Designing a nanobody against a bacterial exonuclease

A tyrosine stands on a loop of this bacterial exonuclease, and the starting nanobody gathers several hydrophobic side chains around its ring. Nearby, the nanobody's third binding loop, CDR3, reaches toward a group of aspartates. All structures and binding effects described here are predicted by computation, with no experimental measurement behind them.

The target sequence is: MDAYIDIETSYEMEITVIGIYLSNRRFKQFIGSQLTRDSILNSLKGVKRIFTYNGDRFDIPMIRRVFDVDLTTEFECFDLMRECHRKKLYGGLKGVERILGIRRKTEGIDGYQAMRLWHEYKEYGNNRALKVLLMYNKEDTVNLCRIKQLILKRYGKEGIAT

The starting nanobody is: EVQLVESGGGLVQPGGSLRLSCAASGSISGIFFMAWYRQAPGKGRELVAGINNGGNTIYADSVKGRFTISRDNAKNTLYLQMNSLRPEDTAVYYCAFFYLRPGDTKAFAYWGQGTLVTVSS

Predicted structure:
């Protein structure tokens, strides 16, 4: 089973949200007290492969630092940014989405806005800001599955093959 | 490819003032948020103050009314004016410049090496 993972961070560079999408189309999202080593590892039961975008530089080291979990020791980890670059697909996650024809509902949200939305929620109780942040994280996570599928369909299986 | 160098730290008595500077070298294209953090011994790094491209600022509650963040875009320099310093302000102070590459969904930061501020009688 494949898992797709995306995290969000605060101004303090702490993890605020973890989104996990499974190839059986189950989505889980962890915030607040749910952000624990046990919750994350339990959600990955039966997972063999983990997919991220730029996760080698961002998500995986951050999860290791925050939770003392090295996902690369128990899972086969793939960074879709590397695979996209091998196929000459550039421009970050949003750029690759545009090239592949993937539409985005949270177009005006990026990593800076994600930090700002969390700040507004935590400091001012802005629940609408949290709702937007969670929708953004879900879209970033689910779109990784779409990117992987389109890469395999249009550019062959080299690099990610079964 | 941005290098950040902090300066202005030192030893100061309680109630004193210091002005920290953070000079950036290299291309600052794509920088959207600049901030000061501090880390006291045995504690985690915490946000002190931040400023965005539009000039909007945020401050930690512990420094509101005492510290002022500002920037000089012509010199690519970030400042922290620290007034009414207290012993609990003792820490290594770091600046960070946050960037997004076009199309990226993740905010990365360049970090300075830090400058020590000691508030002690």
């Amino acid at each position: 089973m494949d898992a797709y993972i995306d995290i969000e961070t605060s101004y303090e560079m702490e993890i605020t949200v973890i989104g996990i999408y499974l190839s059986n189309r189950r989505f889980k999202q962890f915030i607040g007290s749910q952000l624990t080593r046990d919750s994350i590892l339990n959600s990955l039961k039966g997972v063999k492969r983990i997919f991220t975008y730029n996760g080698d530089r961002f998500d995986i080291p951050m999860i290791r630092r925050v939770f003392d979990v090295d996902l690369t020791t128990e899972f086969e980890c793939f960074d879709l940014m590397r695979e996209c670059h091998r196929k000459k697909l550039y421009g970050g996650l949003k750029g690759v989405e545009r090239i592949l024809g993937i539409r985005r509902k949270t177009e005006g949200i990026d990593g800076y806005q994600a930090m700002r939305l969390w700040h507004e929620y935590k400091e001012y109780g802005n629940n609408r800001a949290l709702k937007v942040l969670l929708m953004y994280n879900k879209e970033d996570t689910v779109n990784l599955c779409r990117i992987k599928q389109l890469i395999l369909k249009r550019y062959g299986k080299e690099g990610i093959a079964t | 490819e941005v290098q950040l160098v902090e300066s202005g730290g030192g030893l100061v008595q309680p109630g004193g003032s210091l002005r920290l500077s953070c000079a950036a070298s290299g291309s600052i294209s794509g920088i959207f948020f600049m901030a000061w953090y501090r880390q006291a011994p045995g504690k985690g790094r915490e946000l002190v103050a931040g400023i965005n491209n539009g000039g909007n600022t945020i401050y930690a509650d512990s420094v509101k009314g005492r510290f002022t963040i500002s920037r000089d875009n012509a010199k690519n320099t970030l400042y922290l004016q620290m007034n009414s310093l207290r012993p609990e302000d003792t820490a290594v102070y770091y600046c960070a410049f946050f960037y997004l590459r076009p199309g990226d969904t993740k905010a990365f930061a360049y970090w300075g090496q830090g400058t020590l501020v000691t508030v002690s009688s």

Numbering runs sequentially along each chain and follows no antibody convention. The tyrosine is the target's Tyr11. Each round makes a substitution in the nanobody and is compared with the running best, which at first is the starting design.

The first round changes Ile58 to Tyr in CDR2, where the isoleucine rests against the target's Tyr11. Computed binding goes down sharply. The new ring finds no stable partner, and the nanobody's Ala107 also loses touch with the target's Gly111. The space beside Tyr11 probably suits a compact aliphatic group better than another ring.

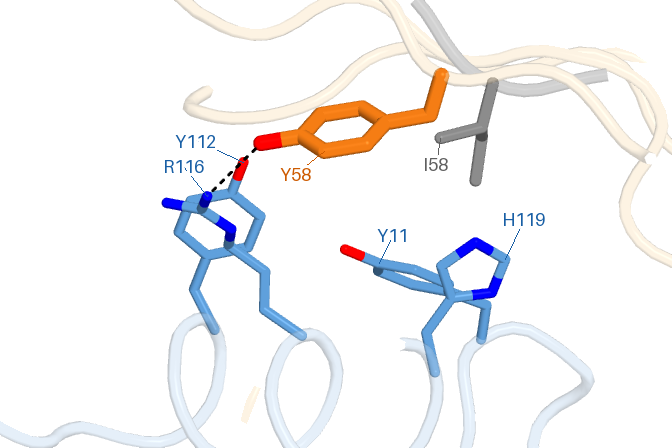
Ile58 to Tyr near the target's Tyr11, Tyr112, Arg116 and His119, with the old side chain gray, the new one orange and target residues blue. Here and below, any dashes link polar atoms that lie close in one sampled model; the text goes by what most predictions agree on, which may be fewer bonds.

Next comes Leu100 to Gly in CDR3, replacing a side chain that lies against the target's Asp110. The variant is a much poorer predicted binder, and it cannot be placed on the target with confidence. Glycine removes the side chain and frees the backbone, either of which could unsettle the loop.

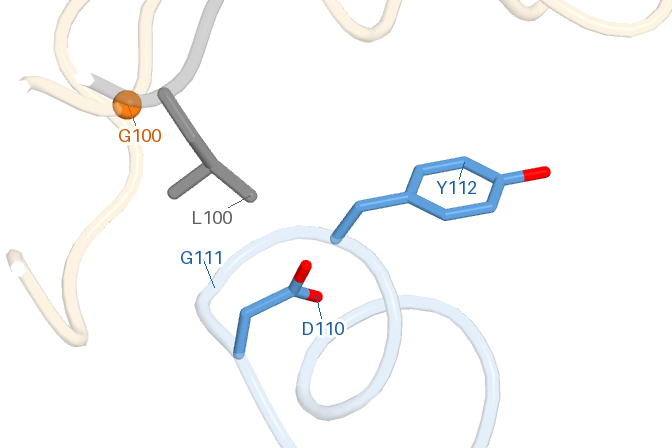
Leu100 to Gly beside the target's Asp110, Gly111 and Tyr112.

Asp104 of CDR3 only grazes the target's Gly92, Leu93 and Asp110. Changing Asp104 to Asn gives a design that scores below the running best. The asparagine remains marginal, now brushing Tyr53 too. The nanobody's Thr105 and Lys106 gain hydrogen bonds, but Lys106 loses its salt bridge to the target's Asp59, which may be the greater cost.

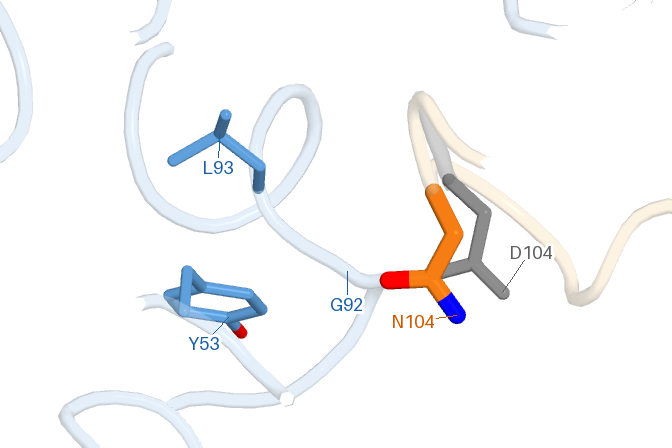
Asp104 to Asn with the target's Tyr53, Gly92 and Leu93.

The following substitution is Thr105 to Pro. This threonine nestles among the target's Leu93, Lys94, Tyr136 and Asp140, and its backbone hydrogen bonds to Gly111 and Tyr136. The change is predicted to be damaging. Proline keeps those bonds but no longer packs against Lys94 or Tyr136, and the nanobody's Phe108 leaves the target's Phe58. The rigid ring seems to fit this niche less well.

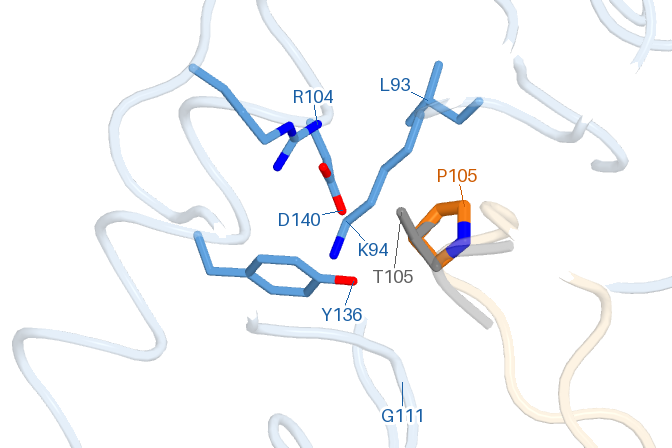
Thr105 to Pro among the target's Leu93, Lys94, Arg104, Gly111, Tyr136 and Asp140.

Tyr99 to Ala shortens a CDR3 residue that makes only glancing contact with the target's Arg57. The result is far inferior by the score, with no reliable binding position in the model. So small a contact hardly explains this, and the ring may instead support the shape of CDR3.

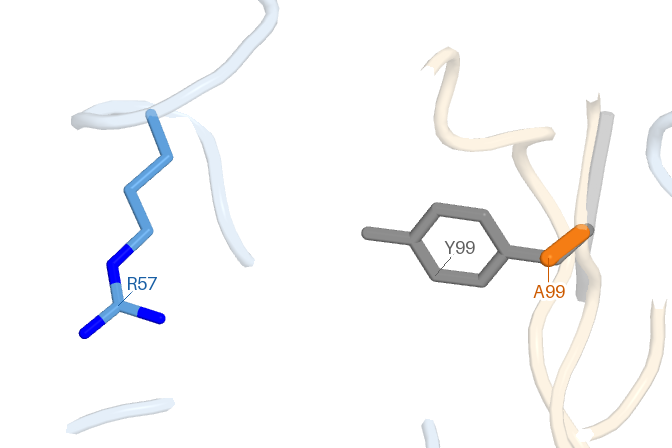
Tyr99 to Ala near the target's Arg57.

In CDR2, Asn56 to Ser alters a residue with no consistent hold on the target. Computed binding goes up, and Ser56 joins the running best. The serine has no steady partner either. Elsewhere, the nanobody's Lys106 gains a hydrogen bond to the backbone of the target's Ile7, while Ala107 slips off Gly111. Any benefit appears indirect, and the contacts leave its cause unclear.

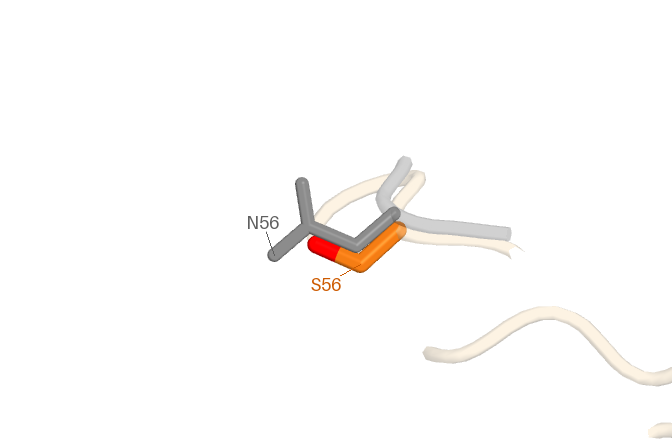
Asn56 to Ser, with no target residue close enough to draw.

Phe108 of CDR3 leans on the target's Arg57 and Phe58, and this round changes Phe108 to Lys. The design scores far below the running best. Lysine makes no lasting contact, and the nanobody's Gly103 loses its backbone bond to the target's Lys94. A flexible, positive side chain is probably a poor partner for an arginine and an aromatic ring.

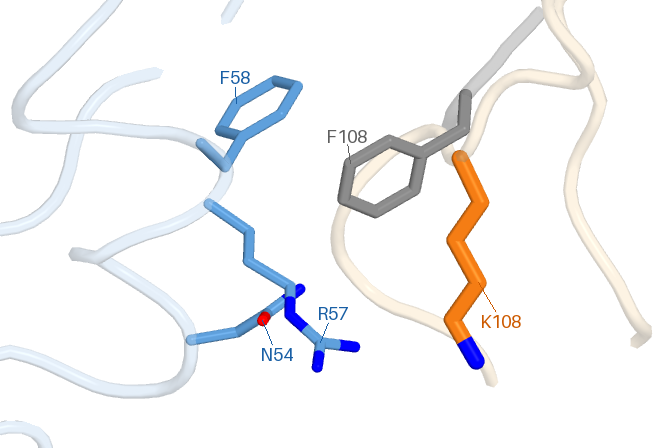
Phe108 to Lys facing the target's Asn54, Arg57 and Phe58.

Phe108 to Tyr adds a hydroxyl to the same ring against Arg57 and Phe58. This is a poorer predicted binder. The tyrosine stays on Phe58 and hydrogen bonds to the target's Asn54, but it gives up Arg57. The new bond apparently does not repay the lost packing.

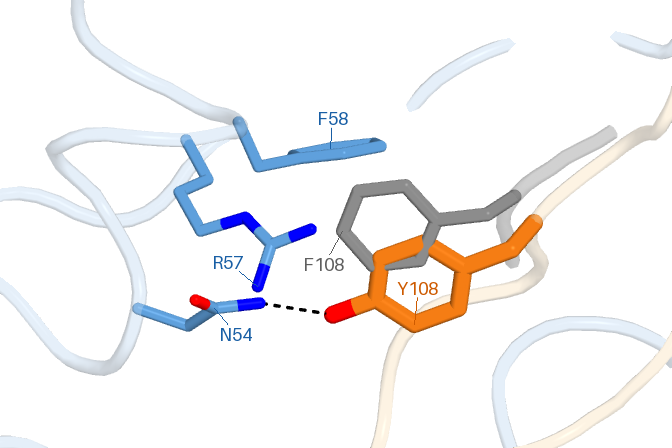
Phe108 to Tyr facing the target's Asn54, Arg57 and Phe58.

Over in CDR1, Phe32 to Val shrinks a side chain that sits against the target's Tyr112. The substitution is predicted to be advantageous, so Val32 is carried forward with Ser56. Valine keeps the same contact, which suggests that a small hydrophobic group suffices here and may fit more easily.

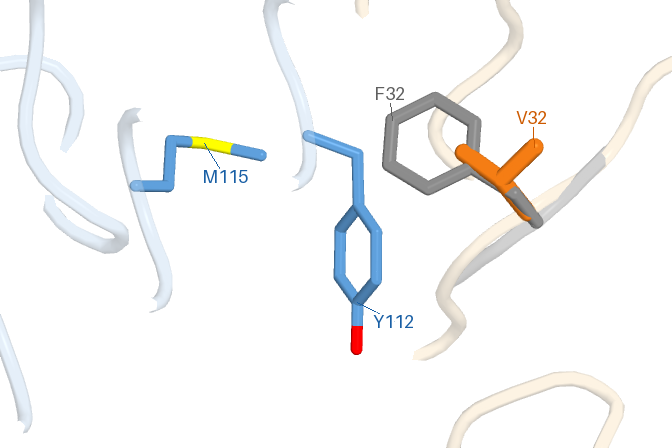
Phe32 to Val beside the target's Tyr112 and Met115.

With Val32 in place, Phe108 to Tyr comes up again, the phenylalanine still touching Arg57 and Phe58. This time it is predicted to be tolerated, scoring about level, and it is not adopted. Tyrosine again trades Arg57 for a bond to Asn54, while the nanobody's Ile58 now reaches the target's His119. That extra contact may offset the trade.

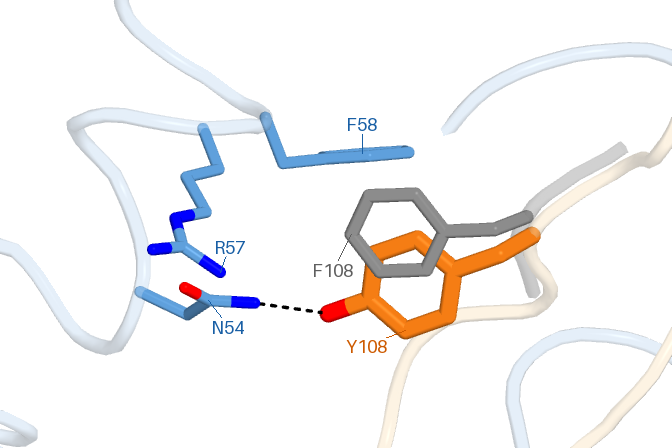
Phe108 to Tyr in the Val32 design, with the target's Asn54, Arg57 and Phe58.

Leu100 to Phe enlarges the side chain resting on the target's Asp110. Computed binding goes down steeply. The ring lies on Gly111 and Tyr112 instead, and the nanobody's Lys106 loses its bond to Ile7. Since glycine also fares badly, the loop seems to need something close to leucine in size and shape.

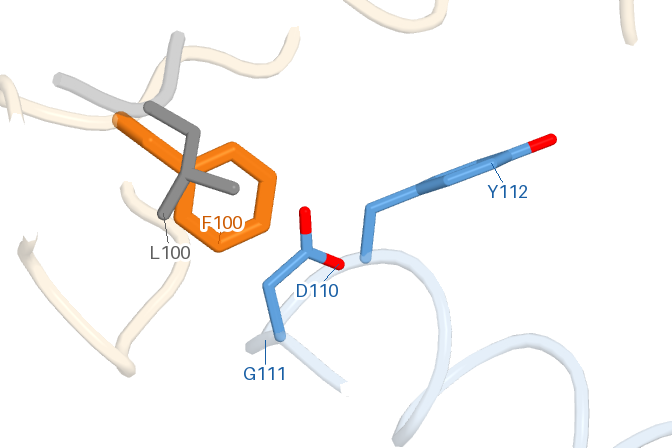
Leu100 to Phe beside the target's Asp110, Gly111 and Tyr112.

Phe108 to Lys now returns in the Val32 design, removing the ring from Arg57 and Phe58. It is inferior by the score. Lysine again has no stable partner, and the bond from Lys106 to the target's Ile7 disappears. Both backgrounds point to an aromatic preference at position 108.

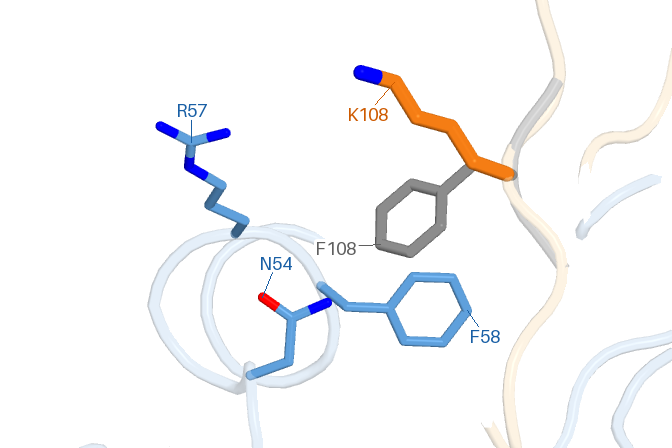
Phe108 to Lys in the Val32 design, with the target's Asn54, Arg57 and Phe58.

Asp104 to Thr revisits the residue skimming the target's Gly92, Leu93 and Asp110. Computed binding is essentially unchanged, and the aspartate stays. Threonine brushes the same residues plus Lys94, and the salt bridges of Lys106 survive. A negative charge therefore seems unnecessary at position 104.

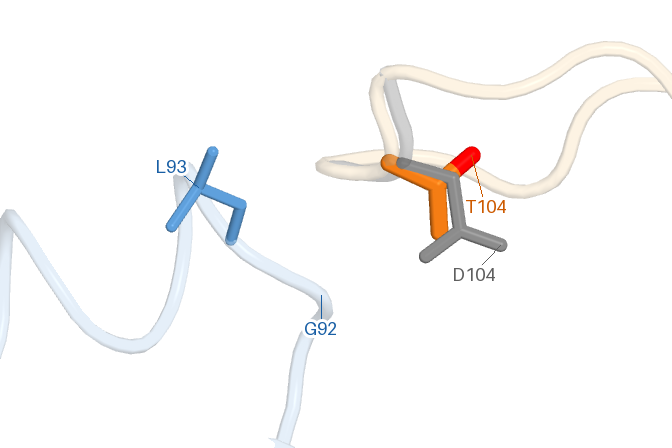
Asp104 to Thr near the target's Gly92 and Leu93.

Asp104 to Leu puts a hydrophobic group at that lightly touching position. The variant scores below the running best. Leucine grazes the target's Asn54, Met81 and Gly92, while the nanobody's Thr105 loses its packing on Tyr136 and Lys106 exchanges Asp59 for Glu8. Asparagine and leucine both break the Asp59 bridge and threonine does not, so position 104 may act through its neighbors.

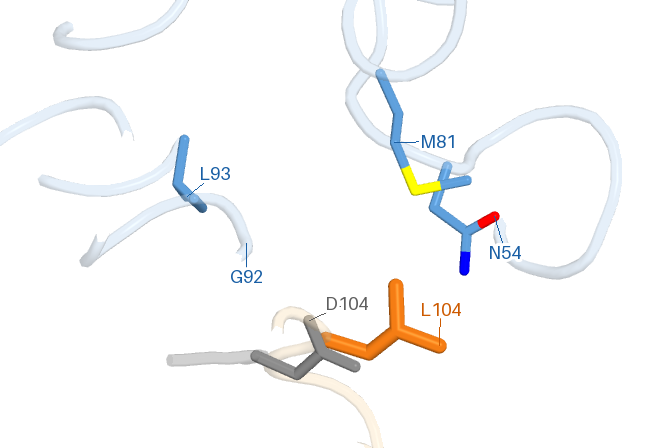
Asp104 to Leu with the target's Asn54, Met81, Gly92 and Leu93.

Val32 to Leu lengthens the side chain touching the target's Tyr112. The change is predicted to be damaging. Leucine keeps that contact, so the contacts alone give no explanation. Valine's advantage over both leucine and phenylalanine may come from its small, beta-branched shape.

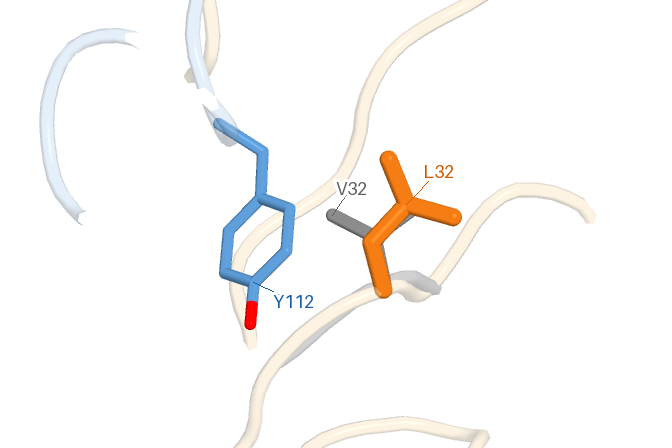
Val32 to Leu beside the target's Tyr112.

At the base of CDR3, Phe98 to His replaces a ring lying against the target's Met13 and Met115. The design is a better predicted binder and becomes the running best. Histidine keeps both methionines and also meets Tyr11, while the nanobody's Ala107 regains Gly111. The smaller, more polar ring probably settles more comfortably among these residues.

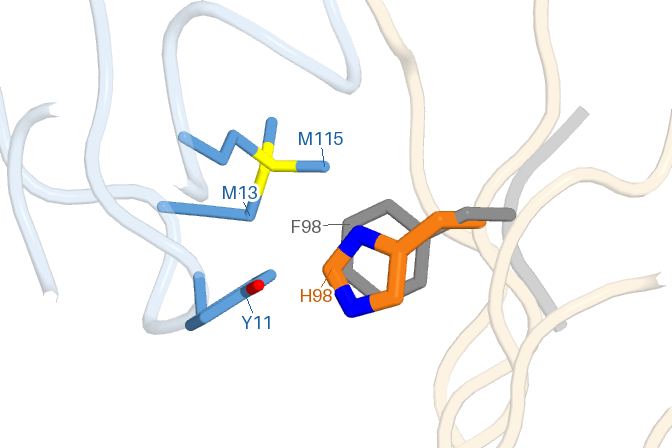
Phe98 to His among the target's Tyr11, Met13 and Met115.

Ala107 to Arg brings a long, charged side chain to where alanine sits against the target's Gly111 and Met115. Computed binding goes down. Arginine hydrogen bonds to the target's Thr9 and the backbone of Ser10, but it leaves Gly111. The nanobody's His98 also loses Met115, and its Asp61 comes near the like-charged Glu123. The added bulk seems to disturb more than the new bonds repay.

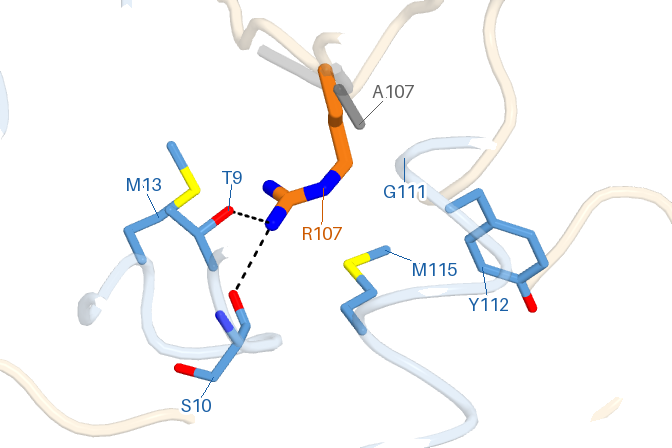
Ala107 to Arg among the target's Thr9, Ser10, Met13, Gly111, Tyr112 and Met115.

The overall best design carries Phe32 to Val, Asn56 to Ser and Phe98 to His. It is a far better predicted binder than the start, and its interface is modelled with confidence.

Its sequence is: EVQLVESGGGLVQPGGSLRLSCAASGSISGIVFMAWYRQAPGKGRELVAGINNGGSTIYADSVKGRFTISRDNAKNTLYLQMNSLRPEDTAVYYCAFHYLRPGDTKAFAYWGQGTLVTVSS

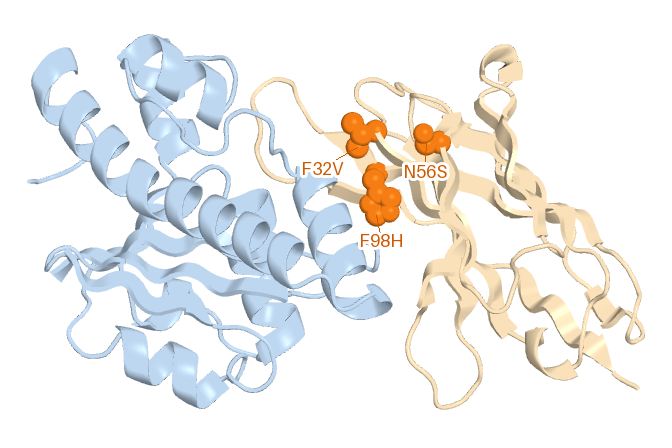
The whole final complex, with the target pale blue, the nanobody pale orange and the side chains that differ from the start as orange spheres.

For this target, the predictions favor enclosing Tyr11 with the nanobody's Phe33, Tyr37, Leu47, Ile58 and His98, the histidine also covering the target's Met13 and Met115. The target's Tyr112 takes packing from Phe33 and a small, branched Val32, along with a hydrogen bond from Asn52. In CDR3, the predictions favor tyrosine at 99, leucine at 100, threonine at 105, a small side chain at 107 and an aromatic ring, preferably phenylalanine, at 108. The backbone bonds of Gly103 and the salt bridges from Lys106 to the target's Asp6 and Asp59 look worth preserving, though neither residue is varied here. Away from the main contacts, serine is favored at 56, and aspartate or threonine at 104.

The predictions argue against extra bulk at nanobody positions 32, 58, 100 and 107, against stripping the side chains at 99 or 100, against proline at 105, and against lysine beside the target's Arg57. A new hydrogen bond is not expected to help when it displaces existing packing.